User: The target is a bacterial GAD-like protein, possibly just one domain of it: MRGSKMLRDFKKEKEMPKEIIEKYKGQVLNEIIEIWKNYGLGNFLNGYLRVINPDDYKELVEETYFSGKESIPLFTTAFADVITWENNNI

The starting binder is a nanobody (VHH): DVQLQESGGGSVQAGGSLTLSCTASGLSSSILLMGWYRQAPGKERELIATIRLNGRIDYKDSVQGRFIITRDNTGDNTKSTVTLQMNRLKPEDTAVYYCNTFSLLSQLSTWGQGTRVTVSS

Predicted structure:
Amino acid sequence: MRGSKMLRDFKKEKEMPKEIIEKYKGQVLNEIIEIWKNYGLGNFLNGYLRVINPDDYKELVEETYFSGKESIPLFTTAFADVITWENNNI
Amino acid sequence: DVQLQESGGGSVQAGGSLTLSCTASGLSSSILLMGWYRQAPGKERELIATIRLNGRIDYKDSVQGRFIITRDNTGDNTKSTVTLQMNRLKPEDTAVYYCNTFSLLSQLSTWGQGTRVTVSS
């Protein structure tokens, strides 16, 4: 696992479930998949960013973002915002 | 790898202003987030301001309205510069200020060495 060399300040909370990783392969950037595999669920940047399970946040994104059904939530921020993968971009 | 150059720190009287600058080179076009953090003596490092590649800005409540973060990616595929304009400075703003970048494509979080800011009564 090479996580500590890349995201040195990552604080792991849990593993990302394998079924979530398999579900989203090909739907998000491969670097996101690698973050899930190598780091899991947790936070970094002194808690500014949290890696989250997209399925836990889909309802919120669909209610809040105008293109919510096409958005895959990837991170939350310390300011109660969600960073999503949309149309091959964040 | 991303390389950071920080500048702009120093000492100032309360009510004064300072501008911090941080230039990231190496992977600047892929940098999702740039931000400023600070660590006061005896305290944990805290986020004070961030700016995303898409322009979204977040401020810590205690600096909202006094600090202005800006980011320049225009015409530079290899460098990005983030600036923190700090106005109406207070003694409690005394800290070491750190620039940070996060690049999703390289999975790299990079921290500056820190710039001391001292605000005198």

Where do they meet?

Expert: The binder's CDR3 lies against the target's Met6–Leu7 loop, Leu29 and the helix bearing Glu31 and Ile35. CDR1, CDR2 and the framework cover target Leu45, Asn46, Tyr48, Phe79 and Asp81. Numbering is sequential along each chain, not by an antibody scheme. All structures and binding effects here are computed, not measured. Each variant is built on and compared with the incumbent, the best design so far.

User: After p.Asp58Val, does the binder bind more or less avidly?

Expert: Less avidly, by prediction. In CDR2, Asp58 hydrogen-bonds to target Tyr48 and rests against Phe79. Valine cannot make that bond, which may matter, but the variant's placement is too uncertain to read contacts from. The starting design stays.

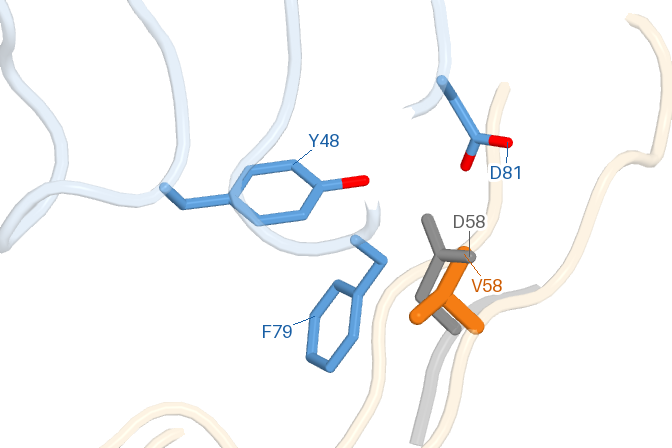
The p.Asp58Val edit near target Tyr48, Phe79 and Asp81, with the old side chain gray, the new one orange and target residues blue. Here and below, any dashes link polar atoms that lie close in one sampled model; some don't hold up in repeat predictions, and the text doesn't count them.

User: Does p.Asp58Glu/p.Ser109Glu enhance binding?

Expert: Yes, it is predicted to. The longer Glu58 keeps the Tyr48 bond and adds another to target Thr77. In CDR3, Glu109 retains serine's backbone pairing with target Met6 and now lies against Leu7 and Leu45. Extra reach may outweigh the nearby like charges of target Asp81 and Asp9, though neither edit can be credited alone. This becomes the incumbent.

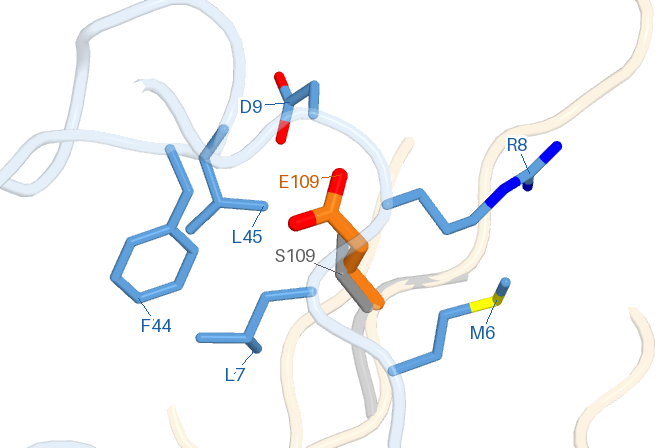
The p.Ser109Glu edit beside target Met6, Leu7, Asp9 and Leu45.

User: Characterise the binding outcome of p.Leu33Val/p.Leu105Arg.

Expert: Improved predicted binding, so both edits carry forward. In CDR1, Val33 keeps target Tyr48 but gives up leucine's contacts with Leu45 and Leu49. In CDR3, Arg105 touches target Leu29 as leucine does. Binder Asp1 gains a salt bridge to target Arg2, while binder Thr50 loses its hydrogen bond to Tyr48. These contacts don't clearly explain the gain.

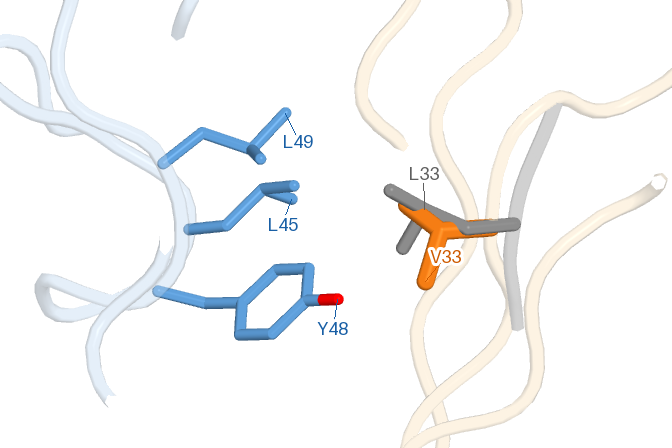
The p.Leu33Val edit beside target Leu45, Tyr48 and Leu49.

User: How would p.Arg52Ala change the interaction?

Expert: It would weaken it greatly, in the model. Arg52 in CDR2 forms a salt bridge with target Asp81 and leans on Ile83; alanine makes no lasting contact. Binder Glu58 also lets go of target Tyr48, and binder Arg45 loses its hydrogen bond to Asn46. The long, positive side chain probably steadies this whole flank. The incumbent stands.

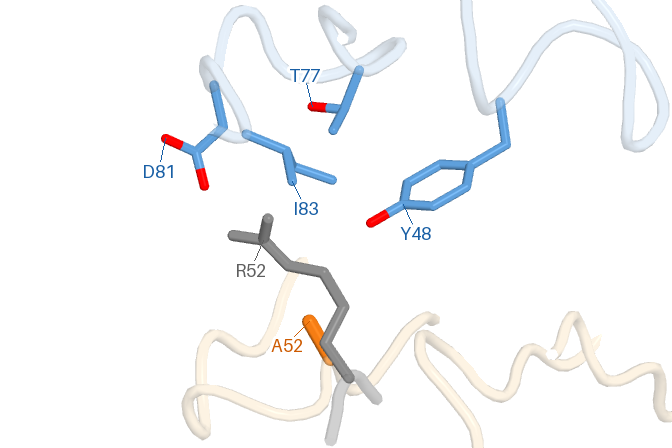
The p.Arg52Ala edit near target Tyr48, Thr77, Asp81 and Ile83.

User: Is p.Leu104Glu/p.Glu109Gln a gain or a loss?

Expert: A large predicted loss, so it is dropped. Leu104 in CDR3 sits against target Leu29 and Ile32; glutamate leaves Leu29 and puts a charge beside Ile32 and Ile90, plausibly a poor match for those oily residues. Gln109 hydrogen-bonds to target Asp9 instead of repelling it, but loses the bonds to the Met6 and Arg8 backbone. Either edit could be responsible.

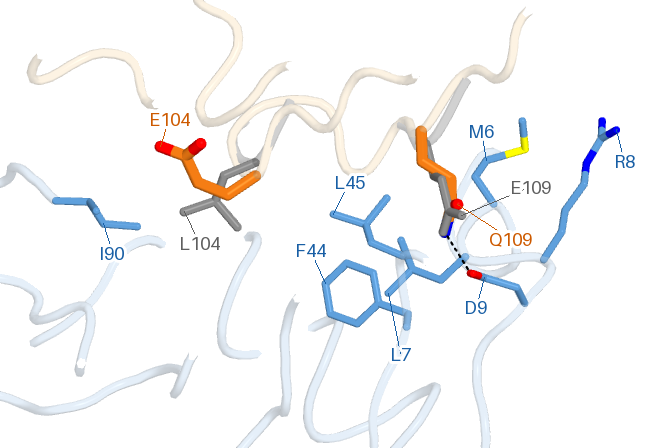
The p.Leu104Glu/p.Glu109Gln edits with target Met6, Arg8, Asp9 and Ile90.

User: After p.Tyr59Arg/p.Phe102Val, is binding more or less avid?

Expert: Less avid, the prediction suggests. CDR2 position 59 only grazes target Phe79 with either residue. Phe102 in CDR3 nestles among target Leu7, Phe44, Leu45 and Leu49, of which valine reaches only Leu45. Binder Tyr37 also loses its bond to the Leu45 backbone. An underfilled hydrophobic pocket seems the likelier cause. Neither edit is kept.

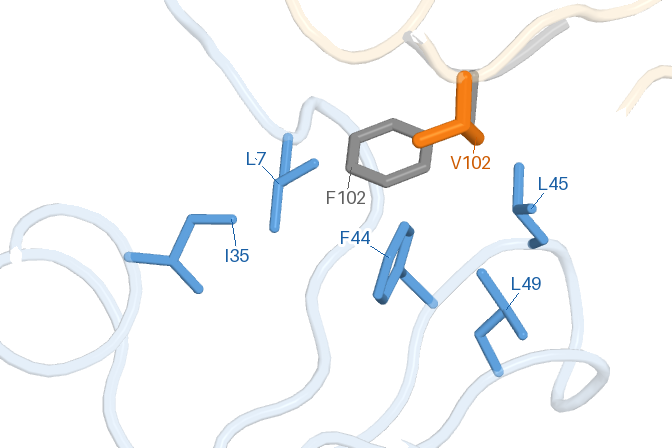
The p.Phe102Val edit among target Leu7, Phe44, Leu45 and Leu49.

User: Does p.Gln107Ala/p.Glu109Asp enhance binding?

Expert: No, it reduces predicted binding. In CDR3, Ala107 still touches target Glu31 and Ile35 but lacks glutamine's hydrogen bond to Glu34. Asp109 holds the target's Arg8 backbone yet loses the pairing with Met6. Either shortening could loosen the loop, and the incumbent remains.

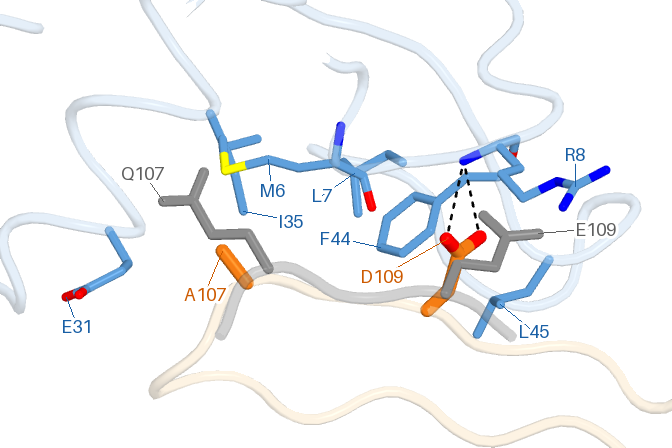
The p.Gln107Ala/p.Glu109Asp edits with target Met6, Arg8, Glu31 and Ile35.

User: Characterise the outcome of p.Thr50Tyr/p.Phe102Asp.

Expert: Severely impaired binding, as modelled, and no reliable binding geometry emerges. Aspartate would bring a charge into Phe102's hydrophobic pocket, and tyrosine could crowd the spot where CDR2's Thr50 meets target Tyr48. Both explanations are conjecture. The variant is discarded.

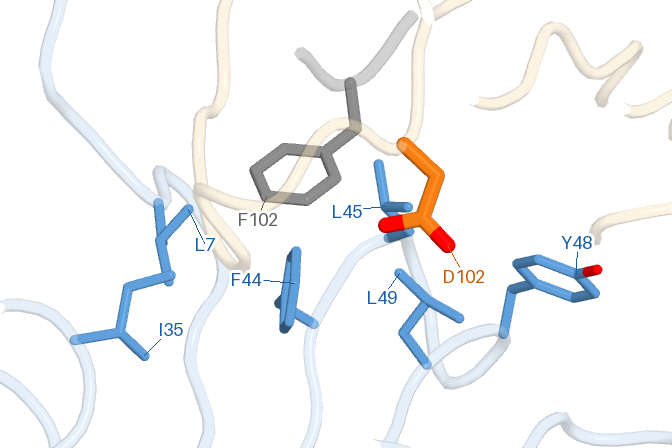
The p.Phe102Asp edit, overlaid on the earlier design's pose, near target Leu7, Phe44, Leu45 and Leu49.

User: How would p.Glu58Leu/p.Phe102Met change the interaction?

Expert: It is expected to weaken it sharply. Leu58 keeps only target Phe79, forfeiting the hydrogen bonds to Tyr48 and Thr77. Met102 reaches target Leu7, Phe44 and Leu45 but not Leu49, and binder Glu109 unpairs from Met6. A flexible chain may replace a flat ring poorly, but the edits' effects can't be separated. The incumbent holds.

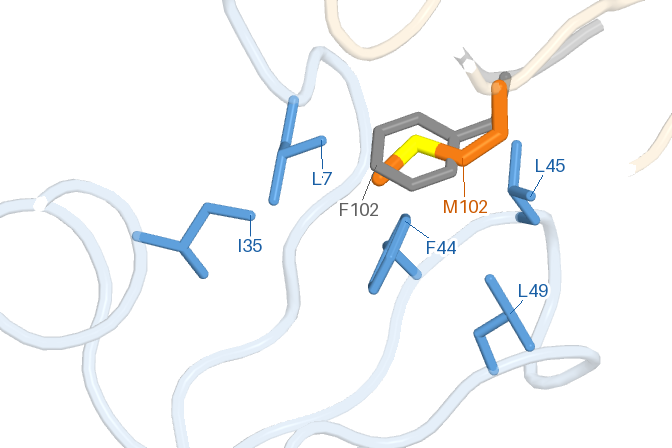
The p.Phe102Met edit among target Leu7, Phe44, Leu45 and Leu49.

User: Is p.Thr50Ser/p.Phe102Trp a gain or a loss?

Expert: A predicted loss, and it is set aside. Ser50 adds a hydrogen bond to target Tyr48, and Trp102 extends phenylalanine's contacts to target Ile35 and Phe75. However, binder Glu109 loses its Met6 pairing and binder Trp111 leaves target Leu45. The bigger ring may gain contacts by displacing its neighbours.

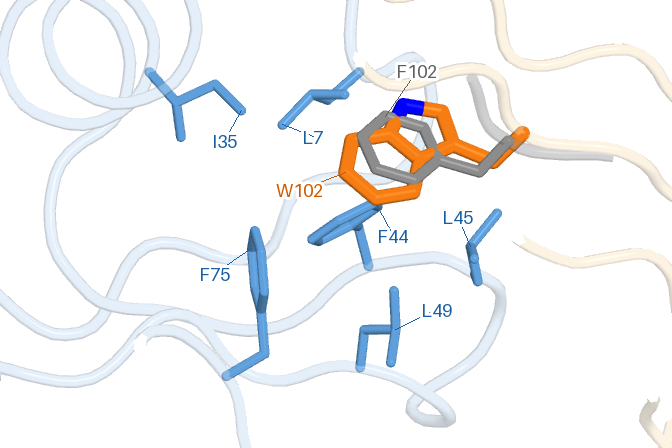
The p.Phe102Trp edit among target Leu7, Ile35, Phe44, Leu49 and Phe75.

User: After p.Glu58Leu/p.Phe102Leu, does it bind more or less avidly?

Expert: Far less avidly, by prediction. Leu58 touches target Tyr48 and Phe79 without hydrogen bonding, while Leu102 keeps Phe44 and Leu45 but misses Leu7 and Leu49. In the binder's framework, Tyr37 loses its bond to the Leu45 backbone and Leu47 leaves Phe79. Hydrophobicity alone appears insufficient at one or both positions. The incumbent stays.

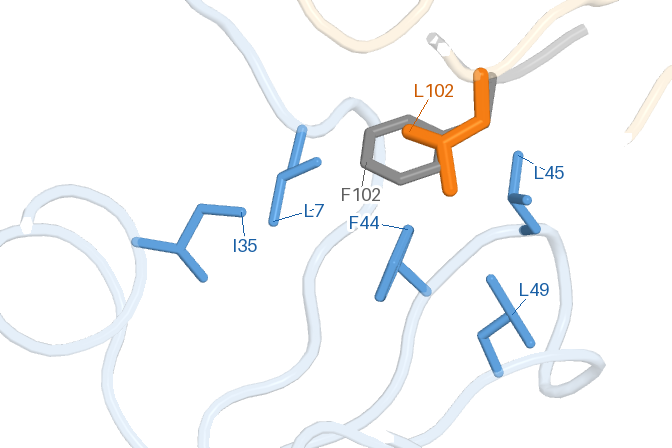
The p.Phe102Leu edit among target Leu7, Phe44, Leu45 and Leu49.

User: Does p.Gln107Ile enhance binding?

Expert: Yes, in the model it does. Isoleucine gives up glutamine's hydrogen bond to target Glu34 but lies against Glu31, Glu34 and Ile35, and newly reaches Leu7. A branched hydrophobic side chain probably suits the space between that helix and loop. Binder Asp1's salt bridge to target Arg2 disappears, so it looks dispensable. This is the new incumbent.

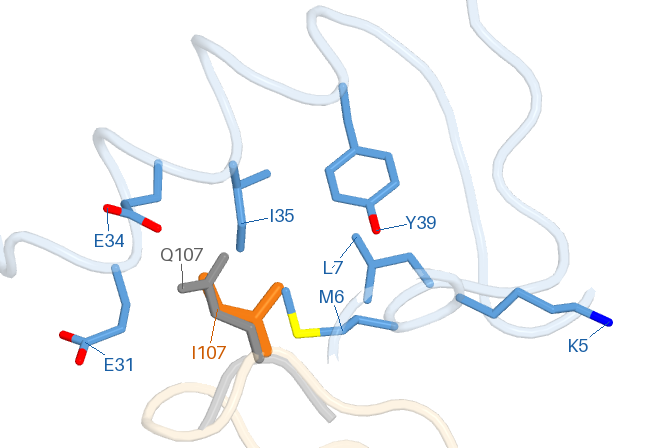
The p.Gln107Ile edit beside target Leu7, Glu31, Glu34 and Ile35.

User: Characterise the outcome of p.Ile107Met.

Expert: Impaired predicted binding. Methionine keeps the helix contacts but trades target Leu7 for Met6, and binder Glu109 also comes off Leu7. That suggests isoleucine's compact shape and its contact with Leu7 matter beyond simple greasiness. Ile107 stays.

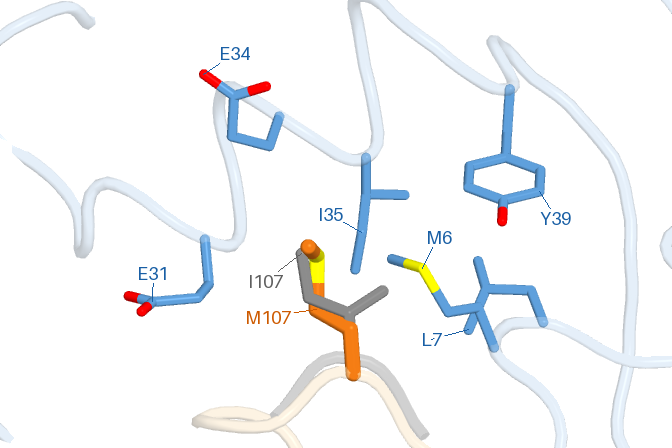
The p.Ile107Met edit beside target Met6, Leu7, Glu34 and Ile35.

User: How would p.Arg105Leu/p.Glu109Asp change the interaction?

Expert: The prediction is that it would weaken it. Position 105 touches target Leu29 either way. Asp109 gains a salt bridge with target Arg8 but again loses the backbone pairing with Met6, and binder Trp111 leaves Arg8. The pairing may be worth more than the bridge, although the reversion at 105 could contribute. Neither edit carries forward.

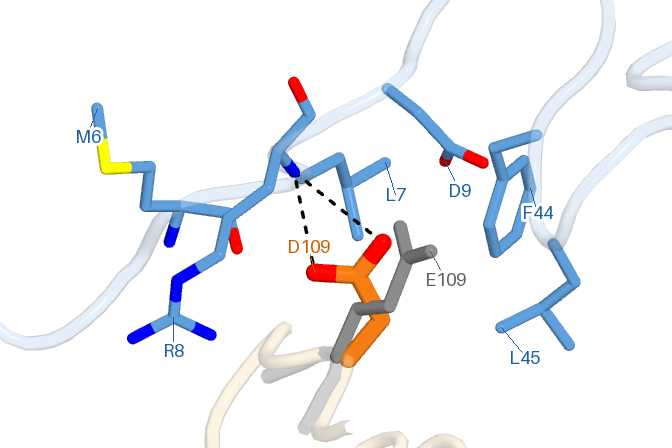
The p.Glu109Asp edit beside target Met6, Leu7, Arg8 and Asp9.

User: Is p.Phe102Tyr a gain or a loss?

Expert: A large loss, as computed. Tyrosine touches the same target residues, Leu7, Phe44, Leu45 and Leu49, while binder Leu104 slips off target Ile32 and binder Trp111 off Arg8. The contacts hardly account for the size of the drop; perhaps the added hydroxyl is buried without a hydrogen-bond partner. Phe102 is retained.

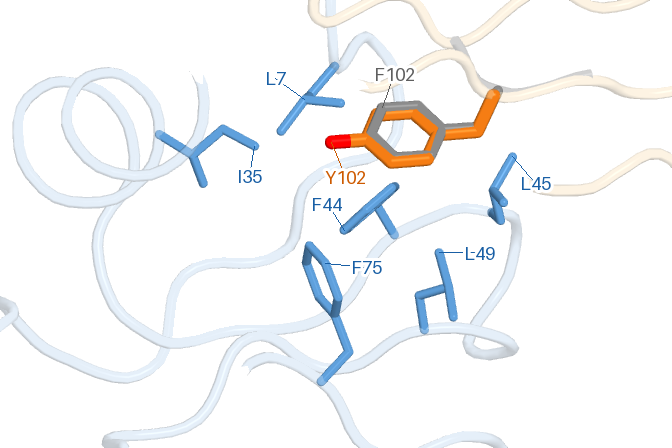
The p.Phe102Tyr edit among target Leu7, Phe44, Leu45, Leu49 and Phe75.

User: After p.Glu58Asp/p.Ile107Val, is binding more or less avid?

Expert: Apparently neither; predicted binding is about the same. Asp58 keeps target Phe79 but loses the bonds to Tyr48 and Thr77. Val107 leaves target Glu34, keeps Leu7, Glu31 and Ile35, and adds Lys5 and a backbone pairing with Met6. The edits may offset each other, or both may be tolerated. The incumbent is unchanged.

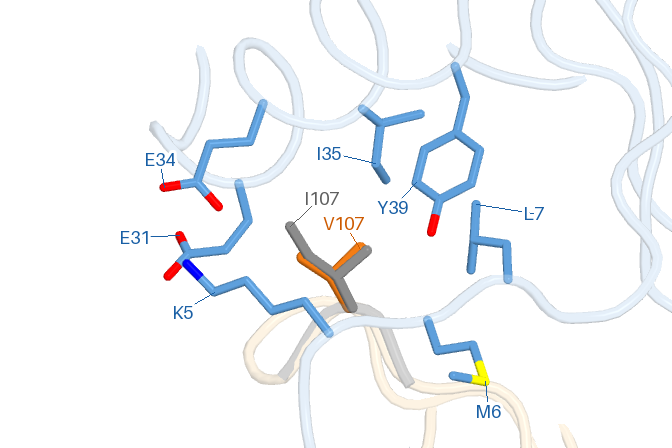
The p.Ile107Val edit beside target Lys5, Met6, Leu7, Glu31 and Ile35.

User: Does p.Val33Gln/p.Phe102Pro enhance binding?

Expert: No, predicted binding falls steeply, and the model cannot place the binder with confidence. Proline would remove the ring from the hydrophobic pocket and constrain CDR3's backbone, while glutamine would put a polar group where Val33 meets target Tyr48. Either might be to blame, and neither is kept.

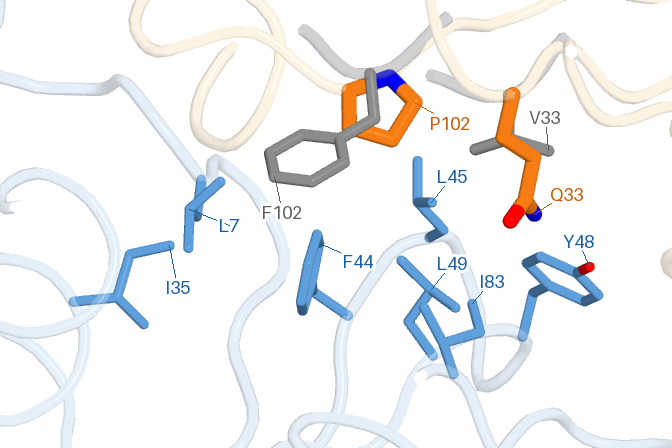
The p.Val33Gln/p.Phe102Pro edits, overlaid on the earlier design's pose, near target Leu7, Phe44, Tyr48 and Leu49.

User: Which design is best overall?

Expert: The one carrying p.Leu33Val/p.Asp58Glu/p.Leu105Arg/p.Gln107Ile/p.Ser109Glu. It is predicted to bind far better than the start, with a confidently modelled interface. Its sequence is: DVQLQESGGGSVQAGGSLTLSCTASGLSSSILVMGWYRQAPGKERELIATIRLNGRIEYKDSVQGRFIITRDNTGDNTKSTVTLQMNRLKPEDTAVYYCNTFSLRSILETWGQGTRVTVSS

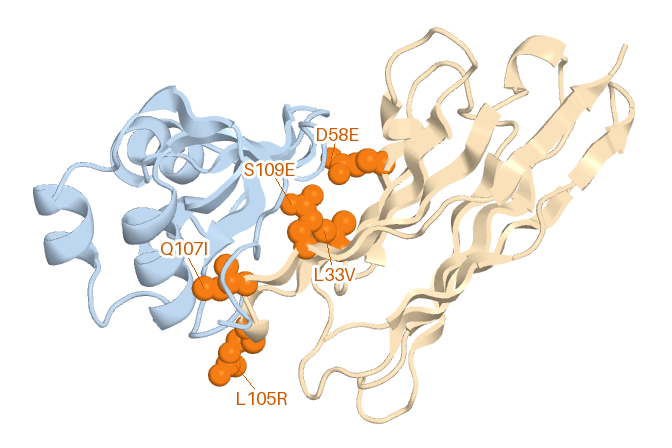
The whole final complex, with the target pale blue, the binder pale orange and side chains differing from the start as orange spheres.

User: What does this target want from a binder?

Expert: The predictions favor phenylalanine at binder position 102, in the pocket of target Leu7, Phe44, Leu45 and Leu49. Every variant replacing it fares worse, though only tyrosine is tested alone. They also favor arginine at 52 against target Asp81, and a branched hydrophobic residue at 107, such as isoleucine, spanning target Leu7 and Ile35.

With less certainty, they favor an acidic residue at 58 near target Tyr48, glutamate at 109 with its backbone paired to Met6, and leucine at 104 against Leu29 and Ile32. Binder Val33 and Arg105 help as a pair, for unclear reasons. Binder Tyr37, Arg45, Leu47, Arg56 and Trp111 supply further contacts but are never varied.

They argue against stripping Arg52's side chain, making 58 aliphatic, adding polarity at 102 and, tentatively, charging 104. Extra contacts are a poor guide when they cost CDR3 its backbone pairing with the target.